# Questions and answers at a lysine-rich helical surface

What does this site ask of a binder? It mixes characters that call for different partners. The target's aromatic residues, Y136, F139 and F152, invite nonpolar contact. Around them sit positively charged K108, K132, K138 and K145, a lone acid, E135, and the polar residues S140, H142, N143 and Q151. A binder has to cover the greasy patches without stranding polar groups or crowding positive charge against positive charge.

The target is a group-specific protein from Archaea, and the sequence shown may be one domain of it. Everything below about structure or binding is computed; none of it has been measured in a laboratory.

Target sequence: MTYLYHRVPEKLHGKILYPLNQLKEHYPKLYNEELSKYKGREHILKDKIPILNCLWGEVLHFSIVNPSNIYSALREAGSKIQGKTKWYKIDPKKLDKNKAVIYSYESKEFTDKDFEKYSIEKLDTYRELPIKAKEYYKFSFHNGKKPLLFQFVPHVLYNSSLNVEDLEIVEIE

The binder is a 76-residue helical miniprotein. In the starting model, its helix 1 lies along the site, with Y16 and V19 near Y136 and F152, and D20 paired with K132. Helix 3, the loop after it and the start of helix 4 cover F139, H142 and N143.

Starting binder sequence: NDNDDLNDRILEKLQYVTVDLVTSKLSLDEKVEQMTEAARKYLSNEKYVEEIAKQFEKYLKGQPPKAFKEIIKRAN

Predicted complex (target, then binder):
């Protein structure tokens, strides 16, 4: 069974994860921190997500790939990352299928072709860290550049908040 | 510095080209040819276009390449 992963915020504020568009209203300070990740790329927040017909800034982002595989690939590529991070481990059956979409993230450019209808059965095909992500990390470190951890990593995009009160939390190294 | 920002953008473009070519089913010669054409889009001096192509070919053959960052820096 393939699980979904979302980083536990360093300051856990209550029981609900909010997409960026809802975060401003509930947690303005955290909103500003999350918004800063889009500095120089703000146009991405207005990208329209096919099938859901919502904006990039209106979805939660869940990694289909276990972050332990991402950390292993980063270390193989030359990262000196250390320490443990905490992740919600999410049963994909918890999501409303009408609000979720699979984003393969195969293309460097935003394209409708990378999106497909949410299907729990299809998640297994995206469980492995893609070769493109591994090559991206390797080439980034070879050139002294810090990579974006989730570039080319398949995700589920979820057009809703998520109650995380009862979710398992795992520490990943 | 304004050149550092330009060089970083060029490097990013060539990184994505690298990822696409390495993972493609093209032949080695086709991959090198397409990297050469990609480098020409951003570098006007053919000496450095040829150096990018040479280092990419080394990378494909499992030989240690020079960093693209340093070649781009010298070109600009």

## Helix 1, between K145 and F139

True or false: E12F makes the binder a weaker binder of the target?

True, it is predicted to become weaker. E12 sits on helix 1, in only faint contact with the target's K145, and F12 finds no steady partner at all. Nearby, the binder's Y16 gains a hydrogen bond to Q151 but loses its packing on Y136. A likely reason is that an acid suits the neighborhood of a lysine better than an exposed aromatic ring does. The starting design remains the running best.

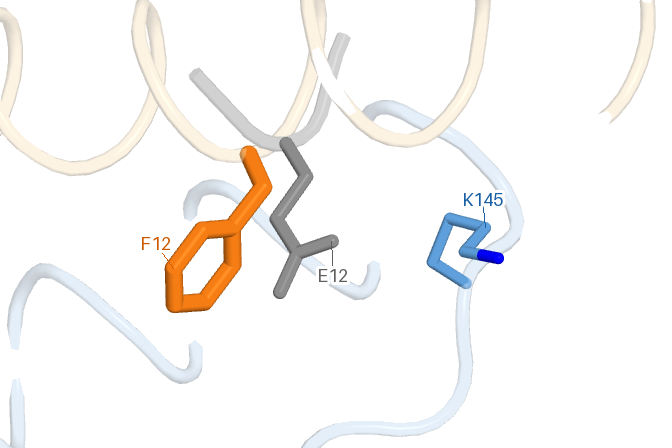
Close-up of E12F with the target's K145, the old side chain in gray, the new one in orange and the target in blue. The close-ups each come from a single predicted structure, whose polar contacts are dashed; some don't hold up in repeat predictions, and the text doesn't count them.

Would Q15M make the binder better?

Probably, yes, and by a large margin in the prediction. Q15, one turn further along helix 1, packs on F139 and hydrogen-bonds to S140. M15 gives up that hydrogen bond and packs on both residues instead. The inference is that a flexible, nonpolar side chain suits the aromatic F139 better than an amide does. Q15M is carried forward as the new running best.

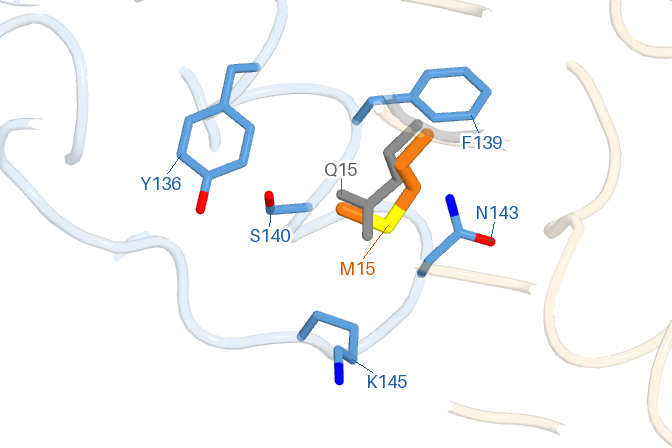
Close-up of Q15M with the target's Y136, F139, S140, N143 and K145.

## Helix 1 by K132, and the loop by H142

Would the V19L/T23N/F68Q variant hurt the binder's grip on the target?

Yes, it is expected to weaken binding severely. In the running best, V19 packs on K132 and Y136, T23 packs on I131 and K132, and F68, on helix 4, packs on F139 while its backbone hydrogen-bonds to N143. The model of the mutant is too uncertain to show what replaces these contacts. Swapping F68 for a polar amide plausibly costs nonpolar contact with F139, but the three mutations come together and the blame can't be divided. The running best is unchanged.

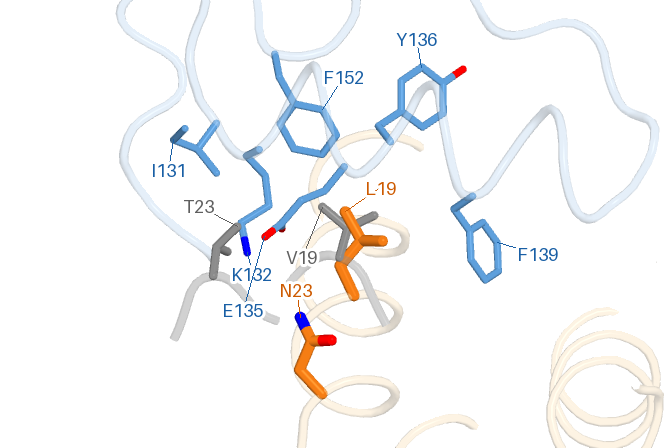
Close-up of V19L and T23N with the target's I131, K132, E135, Y136, F139 and F152.

Could you describe how the V22L/P65L/K66R variant fares against the target compared with the running best?

It fares far worse, by prediction. V22 packs on E135 from helix 1. In the loop before helix 4, P65 packs on H142 and its backbone hydrogen-bonds there, while K66 only grazes the same histidine. No reliable placement emerges for the mutant, so its contacts can't be read, and nothing here separates the three mutations. Q15M alone is still carried.

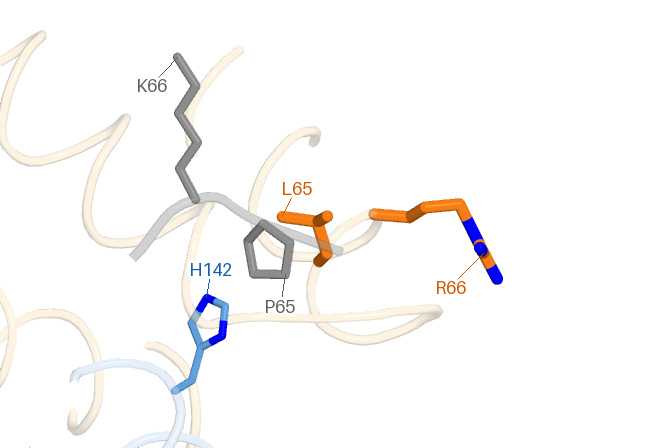
Close-up of P65L and K66R, laid onto the earlier design's pose, with the target's H142.

## Helices 1 and 3 around F139

True or false: T18A makes the binder a weaker binder of the target?

False; it is predicted to become a stronger one. T18 packs on F139 from helix 1, and the smaller A18 still does. Around it, M15 adds contact with N143, and V19 adds contact with E135 and F139. One reading is that losing the hydroxyl and some bulk lets the neighboring side chains settle closer to the target. T18A joins Q15M in the running best.

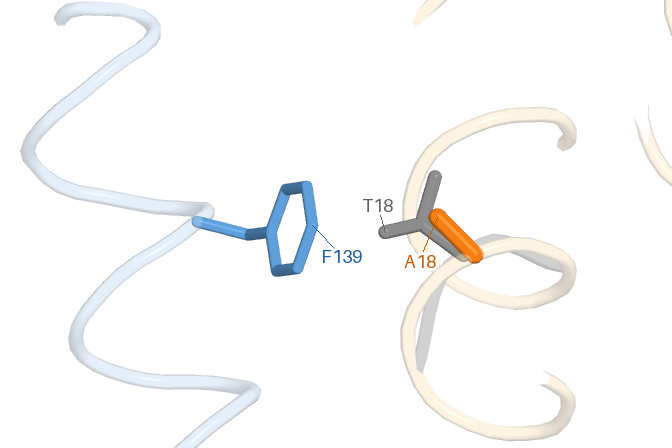
Close-up of T18A with the target's F139.

Would L28I/F56V/Y59R make the binder better?

Probably, yes, according to the prediction. L28, on helix 2, has no steady target contact before or after. On helix 3, F56 packs on F139, and V56 gives that contact up. Y59 packs on F139 and hydrogen-bonds to E135; R59 keeps the packing but hydrogen-bonds to H142 instead. T23 also gains contact with E135. An arginine can offer both a long nonpolar stem and a polar end, which may help here, though the gain belongs to the three mutations jointly. All three are carried forward.

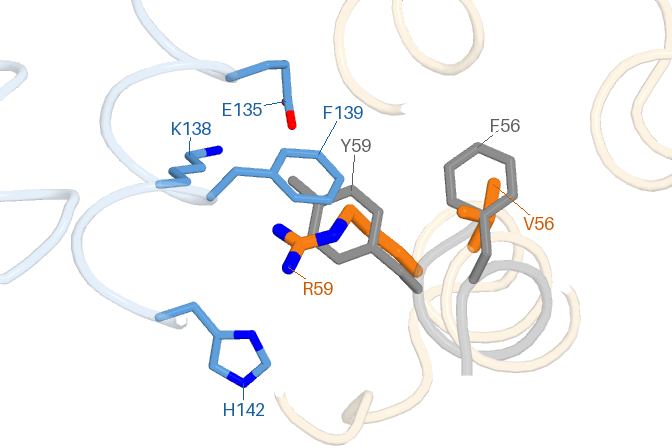
Close-up of Y59R and F56V with the target's E135, K138, F139 and H142.

## The loop by H142, and the start of helix 1

Would the P65M variant hurt the binder's grip on the target?

No, binding is expected to hold steady. P65 packs on H142, with a backbone hydrogen bond to it. M65 keeps both and reaches F139 as well. Elsewhere, R59 trades its hydrogen bond to H142 for a salt bridge with E135, which brings it close to the like-charged K138, and K69 loses its packing on N143. These gains and losses plausibly cancel. The running best keeps P65.

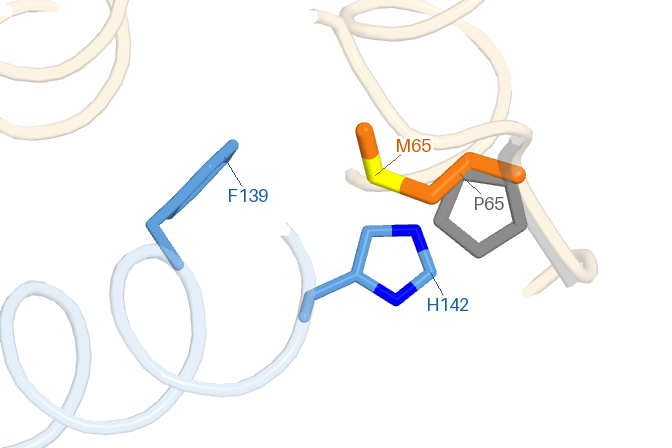
Close-up of P65M with the target's F139 and H142.

Could you describe how the D8N variant fares against the target compared with the running best?

It fares about equally in the prediction. D8, near the start of helix 1, makes only slight contact with K145, and N8 does the same. Removing the negative charge might be expected to matter beside a lysine, but a contact this faint probably has little to lose. The running best keeps D8.

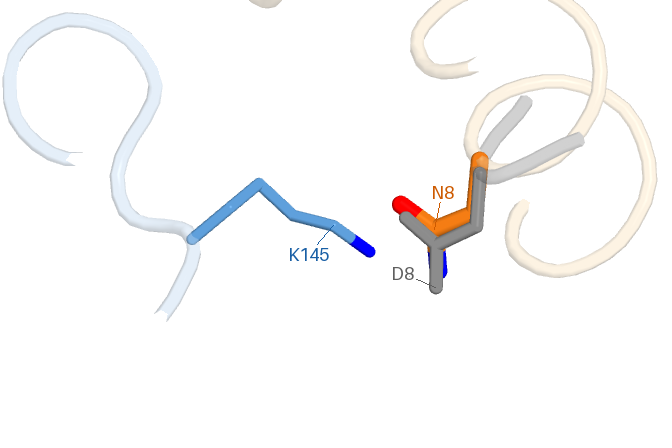
Close-up of D8N with the target's K145.

True or false: A67Y makes the binder a weaker binder of the target?

True, and the predicted loss is large. A67 sits in the loop and packs on H142; Y67 does too. The changes are around it: M15 leaves F139 for K145, R59 swaps its hydrogen bond to H142 for a salt bridge with E135, near K138, and K69 no longer packs on N143. The likely problem is size, with a bulky ring displacing neighbors from a place that holds a methyl group. A67 stays.

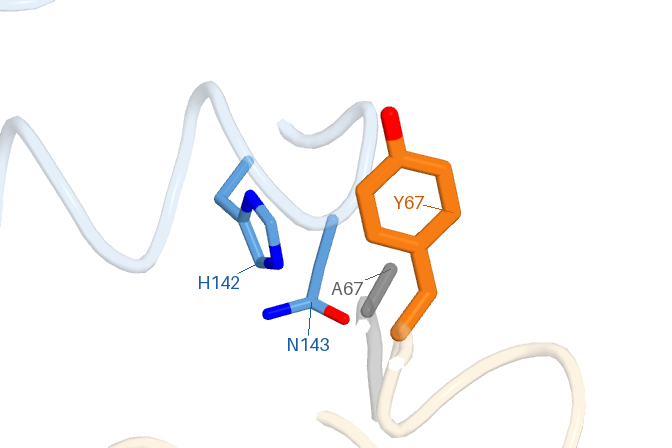
Close-up of A67Y with the target's H142 and N143.

Would P65A make the binder better?

Probably not; it looks far worse. P65 packs on H142 and hydrogen-bonds to it through its backbone. With A65 the model finds no dependable arrangement, so the fate of those contacts is unknown. Alanine offers much less nonpolar surface than proline, or than the methionine tried at this position, and that is a reasonable though unproven explanation. P65 stays in the running best.

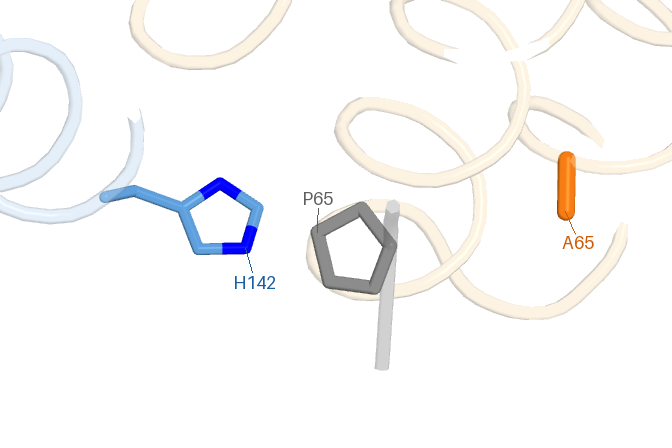
Close-up of P65A, laid onto the earlier design's pose, with the target's H142.

## Helix 1 against K132 and Y136

Would the D20K variant hurt the binder's grip on the target?

Yes, it is predicted to weaken binding greatly. D20, on helix 1, forms a salt bridge with the target's K132. K20 reverses the charge, and the mutant's pose can't be trusted enough to list new contacts. The inference is simple: an attraction between opposite charges gives way to repulsion between two positive ones. D20 is retained.

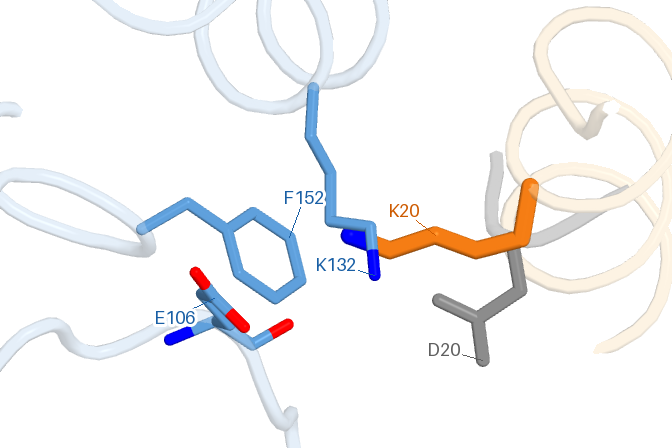
Close-up of D20K, laid onto the earlier design's pose, with the target's E106, K132 and F152.

Could you describe how the Y16K/V19I/K54E variant fares against the target compared with the running best?

It is predicted to fare far worse. Y16 packs on K108, Y136, Q151 and F152, and V19 packs on K132, E135, Y136 and F139; K54, on helix 3, has no steady target contact. The mutant again lacks a trustworthy pose. Replacing an aromatic ring with a positive charge near K108 and two target aromatics is a plausible cause, but the mutations aren't tested separately. The running best is unchanged.

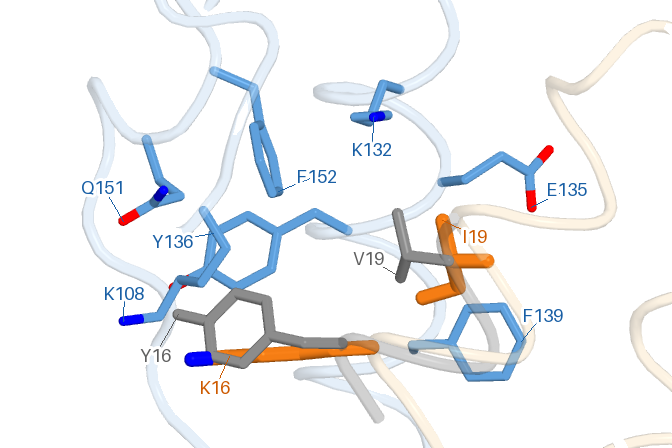
Close-up of Y16K and V19I, laid onto the earlier design's pose, with the target's K108, K132, E135, Y136, F139, Q151 and F152.

## Around H142 and N143, from three sides

True or false: A67L makes the binder a weaker binder of the target?

True; the model expects it to be far weaker. L67 packs on H142, just as A67 does. D8 and R59 gain salt bridges, with K145 and E135 respectively, and M15 gains contact with K145, while R59 loses its hydrogen bond to H142. The extra contacts therefore don't account for the result. Too much bulk in the loop is a possible cause, as with the tyrosine here. A67 remains.

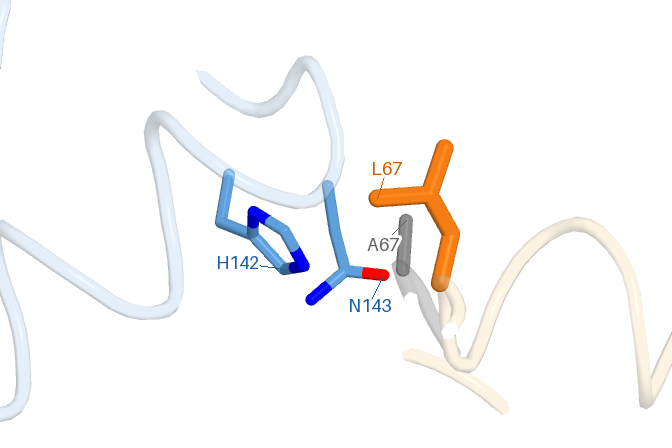
Close-up of A67L with the target's H142 and N143.

Would R59M make the binder better?

Probably not; it looks worse. R59 packs on F139 and hydrogen-bonds to H142. M59 keeps the packing but can't make the hydrogen bond, and A67 and K69 lose their packing on H142 and N143. The inference is that the polar end of the arginine contributes something that a nonpolar chain of similar reach doesn't replace. R59 stays.

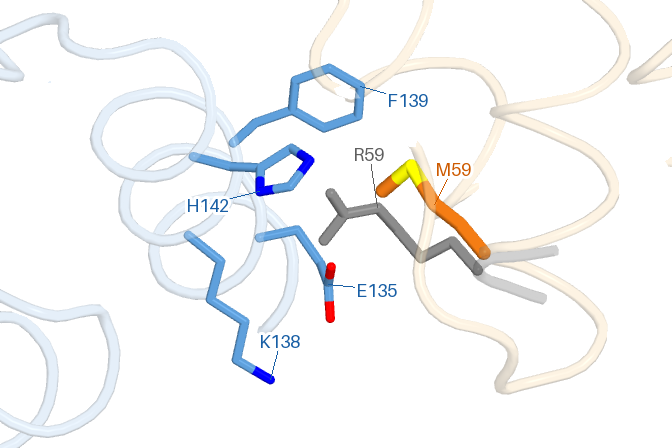
Close-up of R59M with the target's E135, K138, F139 and H142.

Would the K69R variant hurt the binder's grip on the target?

No, binding should hold steady, by prediction. K69, at the start of helix 4, packs on N143 and hydrogen-bonds to it through its backbone. R69 keeps that backbone bond, and its side chain adds a hydrogen bond to the backbone of N143. It also comes close to K145, and like charges repel, which may offset the gain. The running best keeps K69.

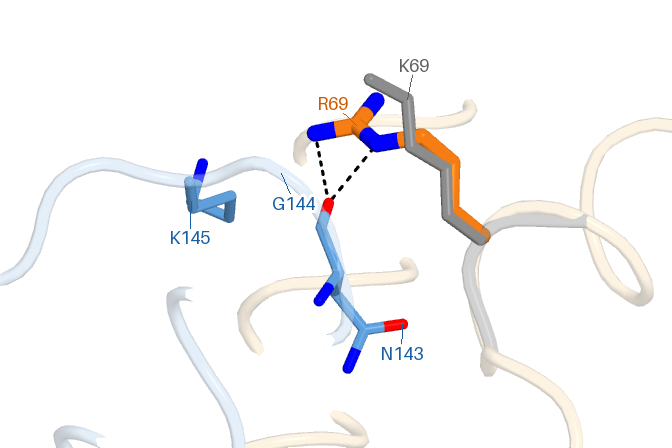
Close-up of K69R with the target's N143, G144 and K145.

Could you describe how the A18F/R59Y/Q63E variant fares against the target compared with the running best?

It is predicted to fare worse. F18 still packs on F139, as A18 does, but M15 loses contact with N143, and V19 and V22 lose contact with F139. Y59 hydrogen-bonds to E135 and K138 and packs on E135, giving up R59's contacts with F139 and H142. Residue 63, in the loop, has no steady contact either way. The large ring at 18 may push its neighbors aside, but the three mutations share the result. None is carried forward.

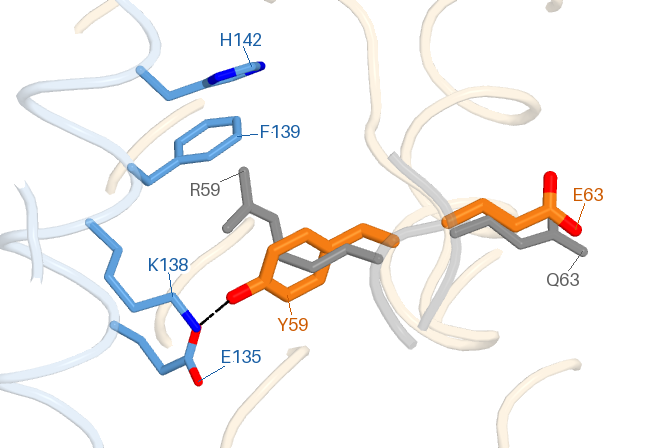
Close-up of R59Y and Q63E with the target's E135, K138, F139 and H142.

True or false: A67G makes the binder a weaker binder of the target?

True, much weaker in the prediction. G67 has no side chain to pack on H142 and only brushes H142 and N143. R59 turns from H142 to a salt bridge with E135, and K69 loses its packing on N143. The missing methyl group, perhaps along with a looser loop, is the likely reason. A67 stays.

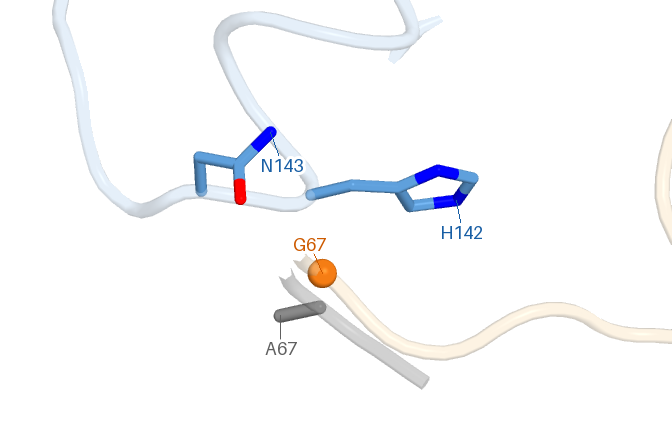
Close-up of A67G with the target's H142 and N143.

Would M15F make the binder better?

Probably not; it looks far worse. F15 packs on F139, S140 and N143, exactly the residues M15 touches. R59 loses its hydrogen bond to H142, gains a salt bridge with E135 and nears K138, while A67 gains a backbone hydrogen bond to H142. These contacts don't explain so large a drop. A stiff ring may simply fit less well than a flexible chain. M15 stays.

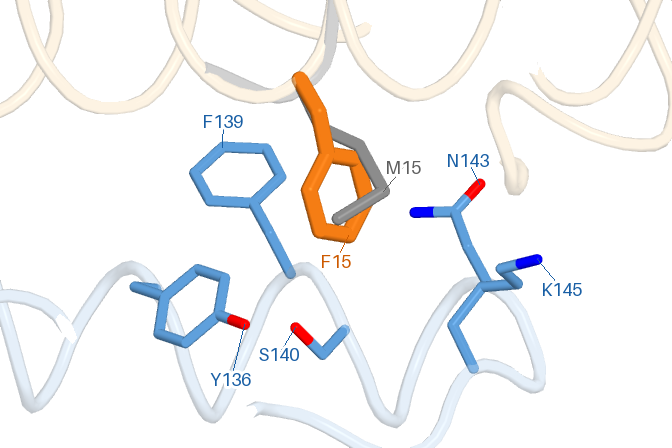
Close-up of M15F with the target's Y136, F139, S140, N143 and K145.

The best design overall therefore carries Q15M, T18A, L28I, F56V and Y59R, and is predicted to bind far better than the starting design.

Final binder sequence: NDNDDLNDRILEKLMYVAVDLVTSKLSIDEKVEQMTEAARKYLSNEKYVEEIAKQVEKRLKGQPPKAFKEIIKRAN

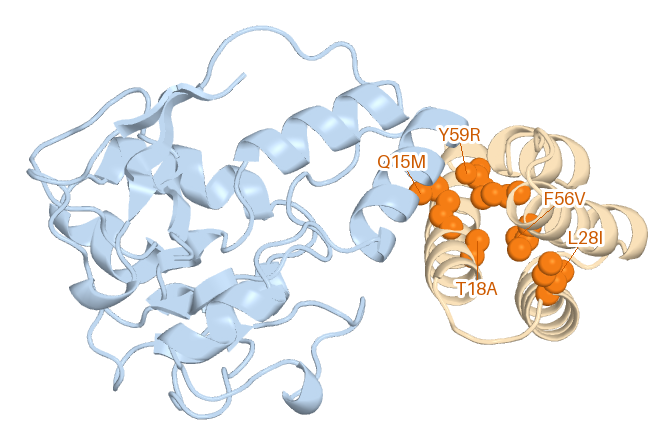
The whole final complex, with the target in pale blue, the binder in pale orange and the side chains that differ from the start as orange spheres.

## What this target wants from a binder

The predictions favor a helix 1 that meets F139 with modest, nonpolar side chains. At position 15, flexible methionine is preferred to both glutamine and phenylalanine. At 18, alanine is preferred to threonine; phenylalanine appears only in a losing combination, so the case against it is weaker.

Beside K132, position 20 calls for a negative charge, and lysine there is strongly disfavored. Y16 and V19 cover the target's Y136 and are best kept, though their replacements are tried only alongside other mutations. The same caution applies to F68, which packs on F139.

Around H142, position 67 wants alanine specifically: glycine, leucine and tyrosine all look far worse. Position 65 accepts proline or methionine but not alanine. At 59, arginine is favored over methionine, apparently for pairing nonpolar contact with a polar end. Lysine and arginine serve equally at 69, where the backbone bond to N143 persists.

What should a designer avoid? Chiefly positive charge facing K132, bulk at position 67, and the assumption that more contacts mean better binding. Several mutants here gain contacts and are still predicted to lose.